The target was the cyanobacterial toxin ParE1: MNNCFLSRQASQDLDAISDYFLARNIEAGERICLEFTQKCEKLMRFPKLGRSYDAIRSGMRGLPLEGYIIFYQVVDDGVEILRVLGGRQNLEEIFSD

The starting binder was a nanobody, numbered sequentially rather than by an antibody scheme: EVQLVESGGGVVQPGRSLRLSCAASGFLFSIHAMHWVRQAPGKGLEWIGNIDGLGDTDYNPSLKSLVTISRDDSTNTLYLQMNSLRAEDTAIYYCAKSNIIRASRPSIDYIDYWGKGTLVTVSS

The predicted pose of the binder on its target:
Amino acid sequence: MNNCFLSRQASQDLDAISDYFLARNIEAGERICLEFTQKCEKLMRFPKLGRSYDAIRSGMRGLPLEGYIIFYQVVDDGVEILRVLGGRQNLEEIFSD
Amino acid sequence: EVQLVESGGGVVQPGRSLRLSCAASGFLFSIHAMHWVRQAPGKGLEWIGNIDGLGDTDYNPSLKSLVTISRDDSTNTLYLQMNSLRAEDTAIYYCAKSNIIRASRPSIDYIDYWGKGTLVTVSS
């Protein structure tokens, strides 16, 4: 029995990504939202599909999404999406708190 | 600000069909699972079903043959089609948003925003 939870921070990340593409390329934004949902469905079935990011944060995994990384963790009843961040961001600084 | 506004309720005769709508705003509708929940007079909340961003639905087994949930991401609208209505279907019907993209079992505990509800009365 698996669920896919979306954290508040991840929801804010996705809002920002959507807003960015509304101003520049609506079709790319729609594609990214669809692909995000499809990858979350896969994570429900295959929670360890993403790479381990234990070195940055214990228990954290990451799955690529068109220039972004979906950061998530496995929880008792599914997966929780923690952040959706650009691939070149300073992860240690972002997750230091 | 997240807003969920239900419409389409009213008085209907037994055996008839009714379609409810929910207009959503203030969040990225296309990626969120959306839910319908109802509350009959004097009863607790009853989960009807959900629909995820891919269009996959899950239903309360006791209601599965009576209801269909759909969504239109181009208008940010969630729908509930109800058929063969009975007096026991009289309830306030709520549109709801959860922090879950998809759930494998029903739970109203994951709902983070509720609409105000629309009343459906099934009466002869």

The site combined the target's N-terminal strand with a neighbouring helical surface. The binder's CDR3 loop ran along the strand, forming backbone hydrogen bonds with target C4 and L6. From CDR1, L28 and I31 covered a hydrophobic patch around target L14 and C33, while L54 of CDR2 rested on target T37. All structures and binding effects described here were computed and would need experimental confirmation.

## Variant 1

The I31->L/R105->G variant was compared with the running best, initially the starting design, and its predicted binding was judged worse. Binder I31 had packed against target L14, C33 and F36, whereas R105 only grazed target N3. Leucine's different branching may have suited the patch poorly, but no reliable pose emerged to support this.

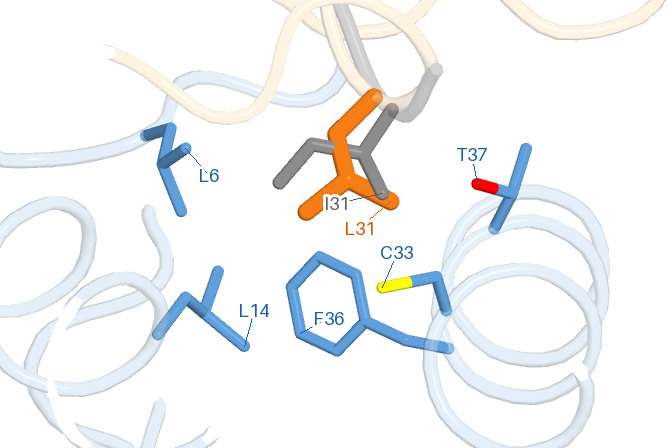
I31->L near target L14, C33 and F36, with the old side chain gray, the new one orange and target residues blue. In every panel, a dashed line is a polar contact in that particular model; the discussion ignores those that don't recur across predictions.

## Variant 2

The I100->W variant was expected to bind less tightly than the running best. Isoleucine had lain against target F5, between binder residues that paired with the strand. The variant could not be placed confidently, so crowding by the larger indole remained an inference.

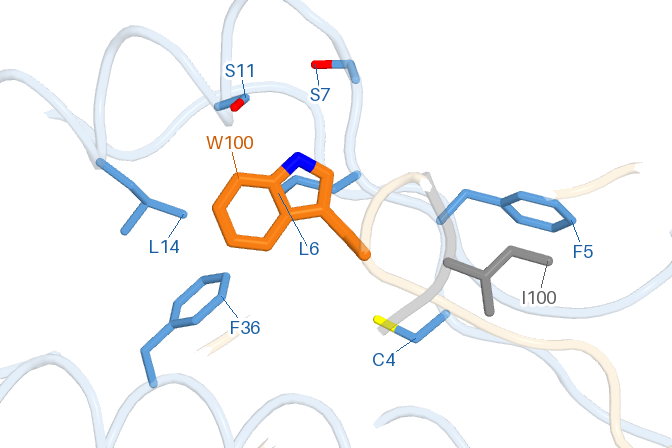
I100->W laid onto the earlier pose, near target C4, F5 and L6.

## Variant 3

For S104->L, the prediction was a probable impairment. Serine had touched target M1 and hydrogen-bonded through its backbone to target N3. Leucine could in principle keep that bond, and the uncertain pose left the loss unexplained.

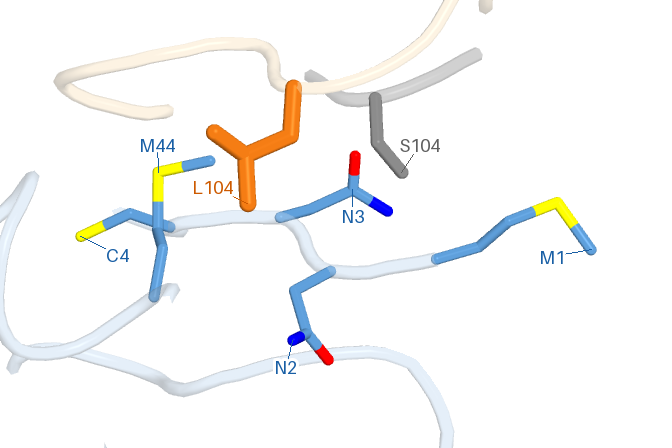
S104->L laid onto the earlier pose, near target M1, N2 and N3.

## Variant 4

After R102->K/Y110->E, computed affinity was reduced. Binder R102 had contacted target C4 and M44, while Y110 lay on target F5 and hydrogen-bonded to target D77. No dependable structure resulted, but glutamate plausibly sacrificed ring packing and brought a negative charge near that aspartate.

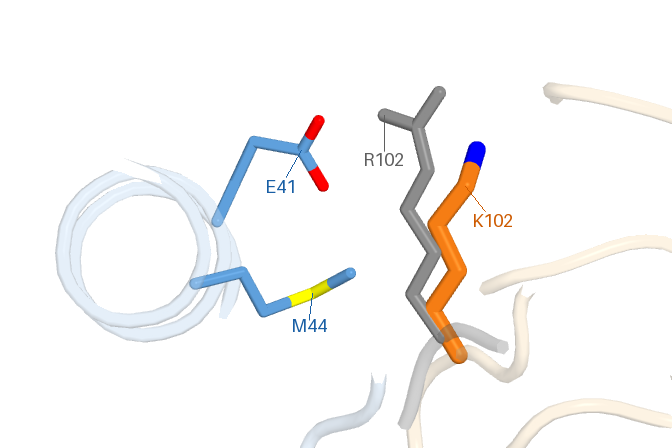
R102->K near target E41 and M44.

## Variant 5

The I31->S/L54->S variant looked, in modelling, like a worse binder than the running best. Its placement was unresolved. Small, polar serines would probably cover less of the target's L14 patch and T37 than the original aliphatic side chains had.

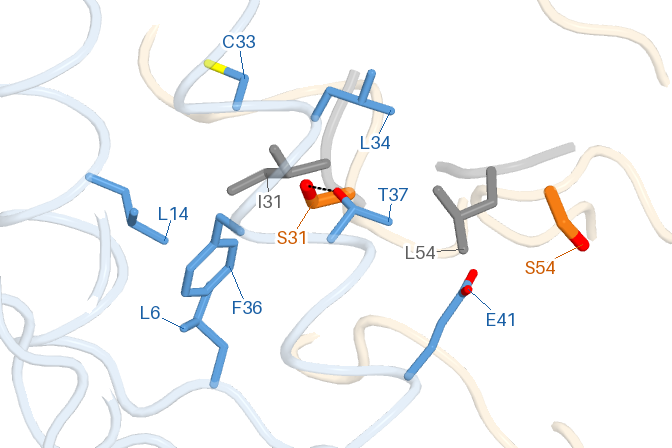
I31->S/L54->S near target L14, C33, F36 and T37.

## Variant 6

Set against the running best, A103->Y/Y110->M was judged worse in predicted binding, with no trustworthy pose. Binder A103 had scarcely reached target N3, and tyrosine added considerable bulk there. Methionine also lacked the hydroxyl that Y110 had offered target D77, so either edit could have been responsible.

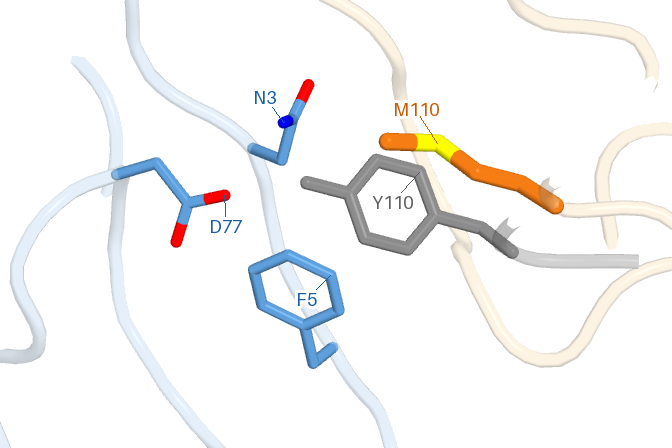
Y110->M near target N3, F5 and D77.

## Variant 7

The I31->V/R105->Y variant was predicted to hold the target less tightly than the running best. Its geometry was uncertain, but valine may have underfilled the patch at target L14, C33 and F36. Replacing binder R105, despite its marginal contact, could also have mattered.

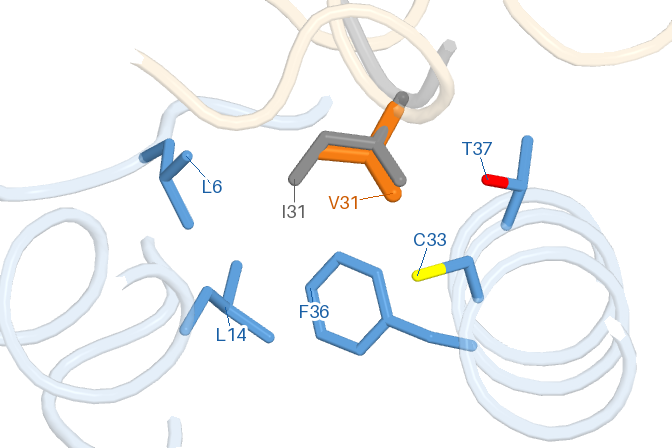
I31->V near target L14, C33 and F36.

## Variant 8

H32->Y/S104->R was computed to be a probable wash. Tyrosine kept histidine's contact with target L6 and added a hydrogen bond to target S11. Position 104 traded target M1 and N3 for packing and backbone pairing with target N2, and binder R102 gained a salt bridge to target E41. These contacts brought no clear net benefit, and the starting design remained the running best.

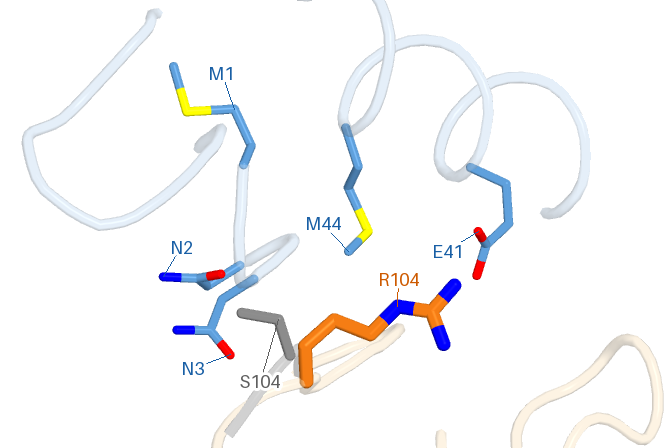
S104->R near target M1, N2 and N3.

## Variant 9

Predicted affinity fell after I100->E/A103->F. Glutamate put a charge where isoleucine had met target F5, and phenylalanine enlarged a small residue beside target N3. Both were plausible liabilities, although the new contacts could not be established.

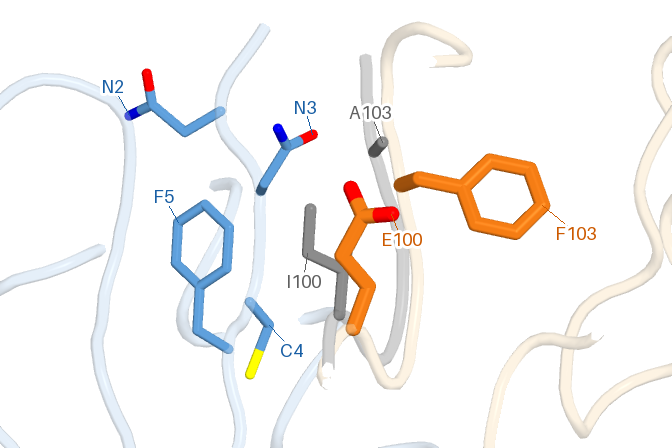
I100->E/A103->F near target N2, N3, C4 and F5.

## Variant 10

The modelled L54->I/R105->L variant looked weaker than the running best and lacked a convincing pose. Branching closer to the backbone may have disturbed packing on target T37, but this could not be separated from the loss of arginine near target N3.

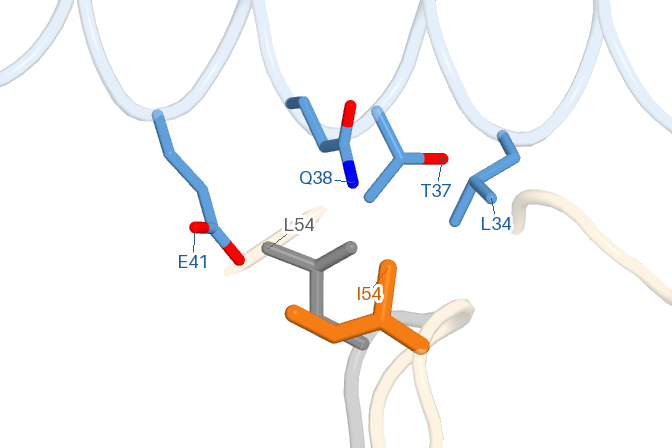
L54->I near target L34, T37, Q38 and E41.

## Variant 11

The S30->R/R102->S variant was assessed against the running best, and its predicted binding was better. Binder S30 had only brushed target C33, whereas the longer arginine packed on target C33 and E30 and formed a salt bridge with the latter. S102 preserved the backbone bond to target C4 and the contact with target M44.

The salt bridge may have outweighed the contacts lost between binder H32 and target L6, and between binder S104 and target M1 and N3. Both edits were carried forward.

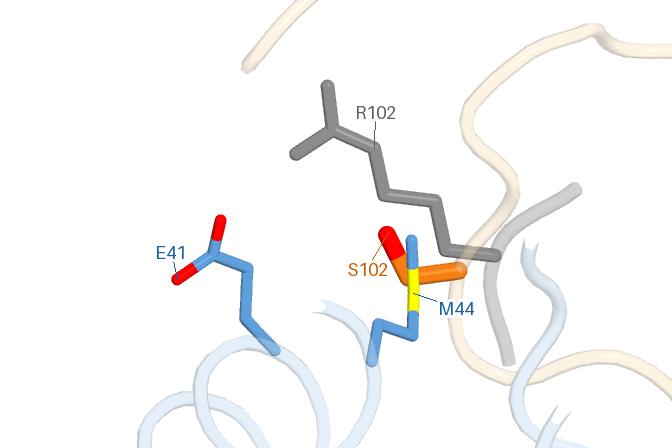
R102->S near target E41 and M44.

## Variant 12

For A103->S, the prediction was a large improvement. Alanine had made only glancing contacts, but serine hydrogen-bonded to target N3 and the backbone of target N2. Binder S104 and R105 also engaged target N2, although S102 lost its packing on target M44. A small hydroxyl-bearing side chain apparently secured the loop against this polar segment, and the edit was kept.

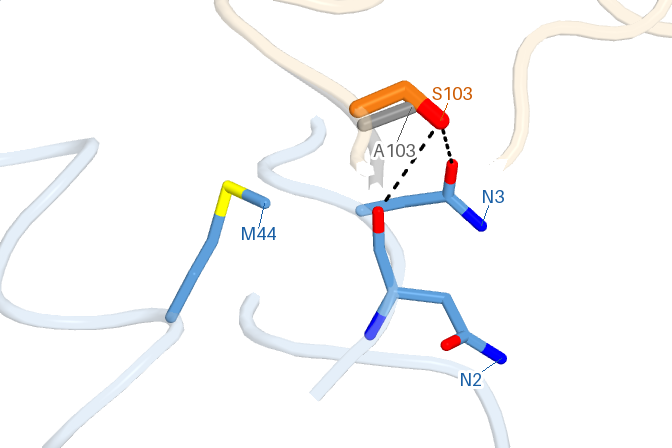
A103->S near target N2, N3 and M44.

## Variant 13

After H32->K/L54->R, computed affinity was greatly reduced. Histidine had lightly touched target L6, and leucine had rested on target T37 and Q38. Partly burying long, charged side chains may have been costly, though no credible arrangement was obtained.

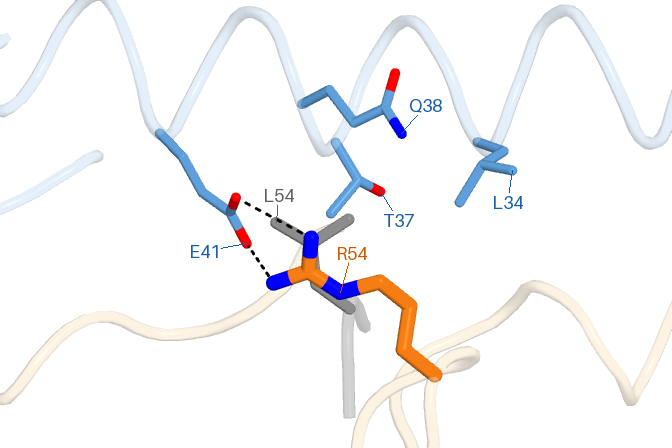
L54->R near target T37, Q38 and E41.

## Variant 14

The L28->I variant looked like a poorer binder than the running best in the predictions. Leucine had reached target L14, S18 and C33, while isoleucine retained only L14. Since the two are isomers, shape probably mattered more than hydrophobicity.

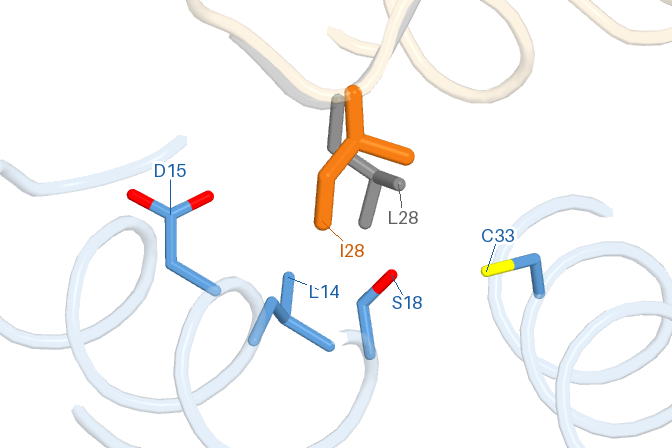
L28->I near target L14, S18 and C33.

## Variant 15

Compared with the running best, H32->Y/I101->V was judged better in predicted binding. Tyrosine turned a faint contact with target L6 into packing and hydrogen-bonded to target S11. Valine kept isoleucine's backbone bond to target C4 and its packing on target C4, L6, F36, T37 and C40, while binder I31 lost contact with target F36.

The contacts pointed to tyrosine, but it was never tried alone, and variant 8 had contained it without a net gain. Both edits were retained.

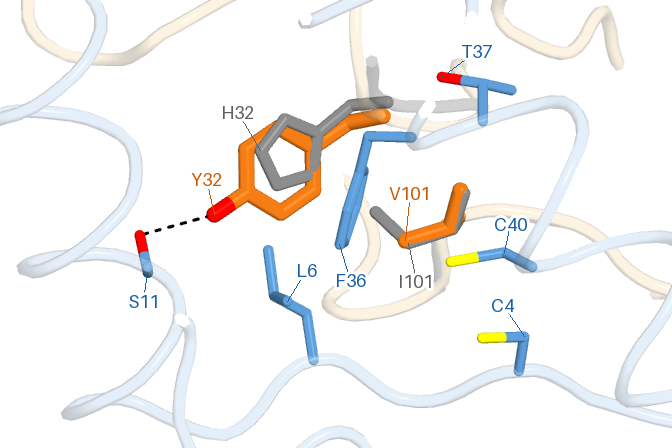
H32->Y/I101->V near target C4, L6, S11 and F36.

## Variant 16

The V101->I/R105->D variant was expected to bind far less tightly than the running best. Position 101 kept the same partners and position 105 still packed on target N2, so the contacts did not explain the drop. Earlier designs had accommodated isoleucine, which cast suspicion on the charge reversal without isolating it.

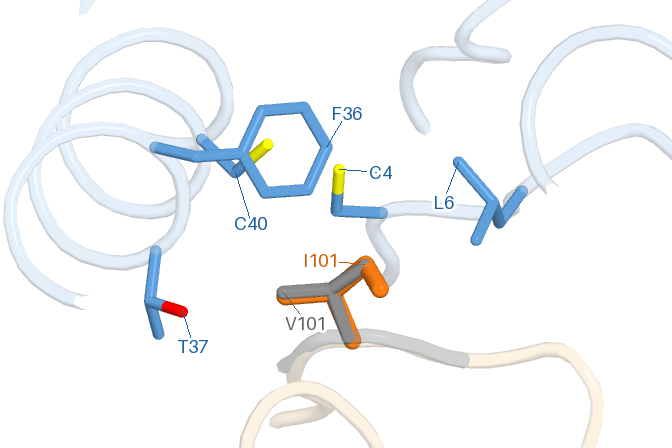
V101->I near target C4, L6, F36 and C40.

## Variant 17

L54->Q/Y110->R was modelled as a probable impairment. Glutamine kept leucine's partners, adding a hydrogen bond to target T37 and packing on target E41. Arginine replaced tyrosine's hydrogen bond to target D77 with a salt bridge but lost target F5. Elsewhere, binder I31 gained target T37, and V101 stopped packing on target C4. The new polar contacts perhaps failed to repay the lost nonpolar ones.

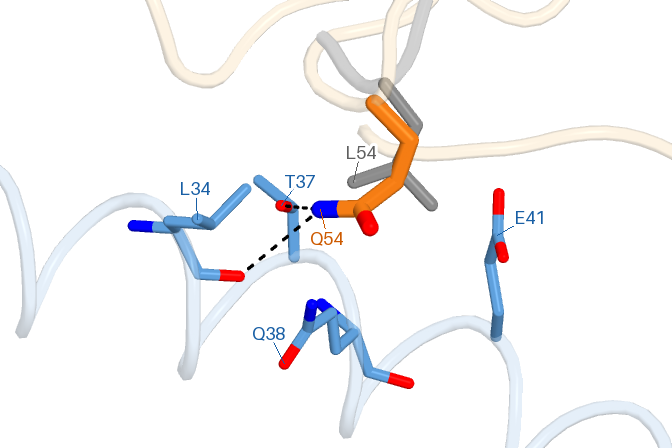
L54->Q near target T37, Q38 and E41.

## Variant 18

Predicted affinity dropped sharply after S103->P. Serine had hydrogen-bonded to target N2 and N3, whereas proline has neither a hydroxyl nor a backbone NH and restricts loop shape. This offered a likely explanation, although the variant's pose was unreliable.

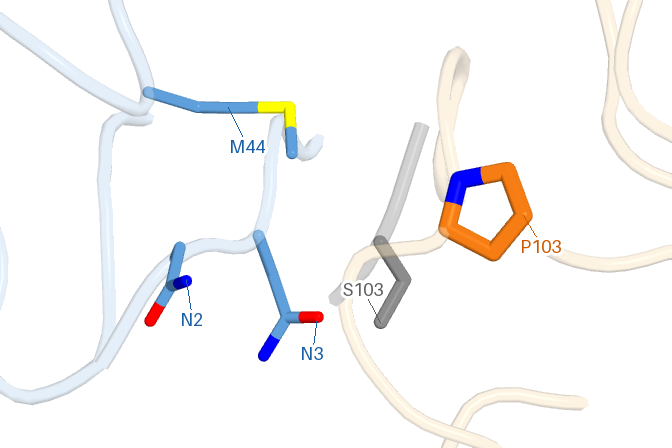
S103->P near target N2, N3 and M44.

## The design and its site

The best design overall was variant 15, which carried S30->R/H32->Y/I101->V/R102->S/A103->S. It had a confidently modelled interface and was predicted to bind far better than the start.

Its sequence was: EVQLVESGGGVVQPGRSLRLSCAASGFLFRIYAMHWVRQAPGKGLEWIGNIDGLGDTDYNPSLKSLVTISRDDSTNTLYLQMNSLRAEDTAIYYCAKSNIVSSSRPSIDYIDYWGKGTLVTVSS

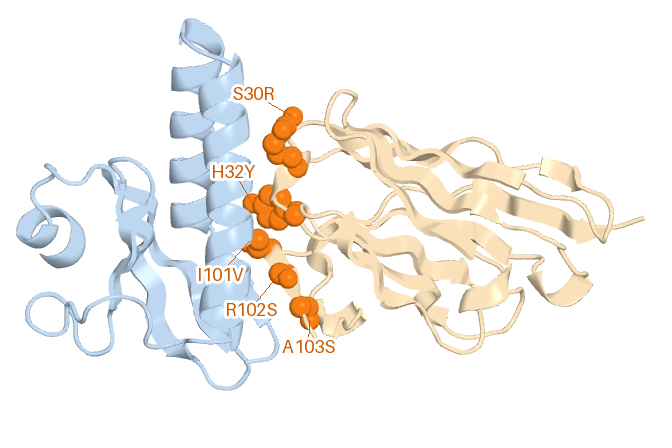
The final complex, with the target pale blue, the binder pale orange and side chains differing from the start as orange spheres.

The predictions favored a binder whose CDR3 backbone paired with target L6, C4 and N2 through positions 99, 101, 102 and 104. Serine at 103, bonding to target N2 and N3, gave the clearest single gain. Around it, the preferred design had aliphatic residues at 100 and 101, and a tyrosine at 110 that served both target F5 and D77.

On the helical surface, the predictions favored keeping the hydrophobic binder residues L28, I31 and L54. They also supported arginine at 30 facing target E30 and tyrosine at 32 reaching target S11, each as part of a paired edit. They disfavored isoleucine at 28, tryptophan at 100, proline at 103 and leucine at 104. Less directly, paired edits argued against aromatic residues at 103 and against replacing binder I31, L54, R105 or Y110.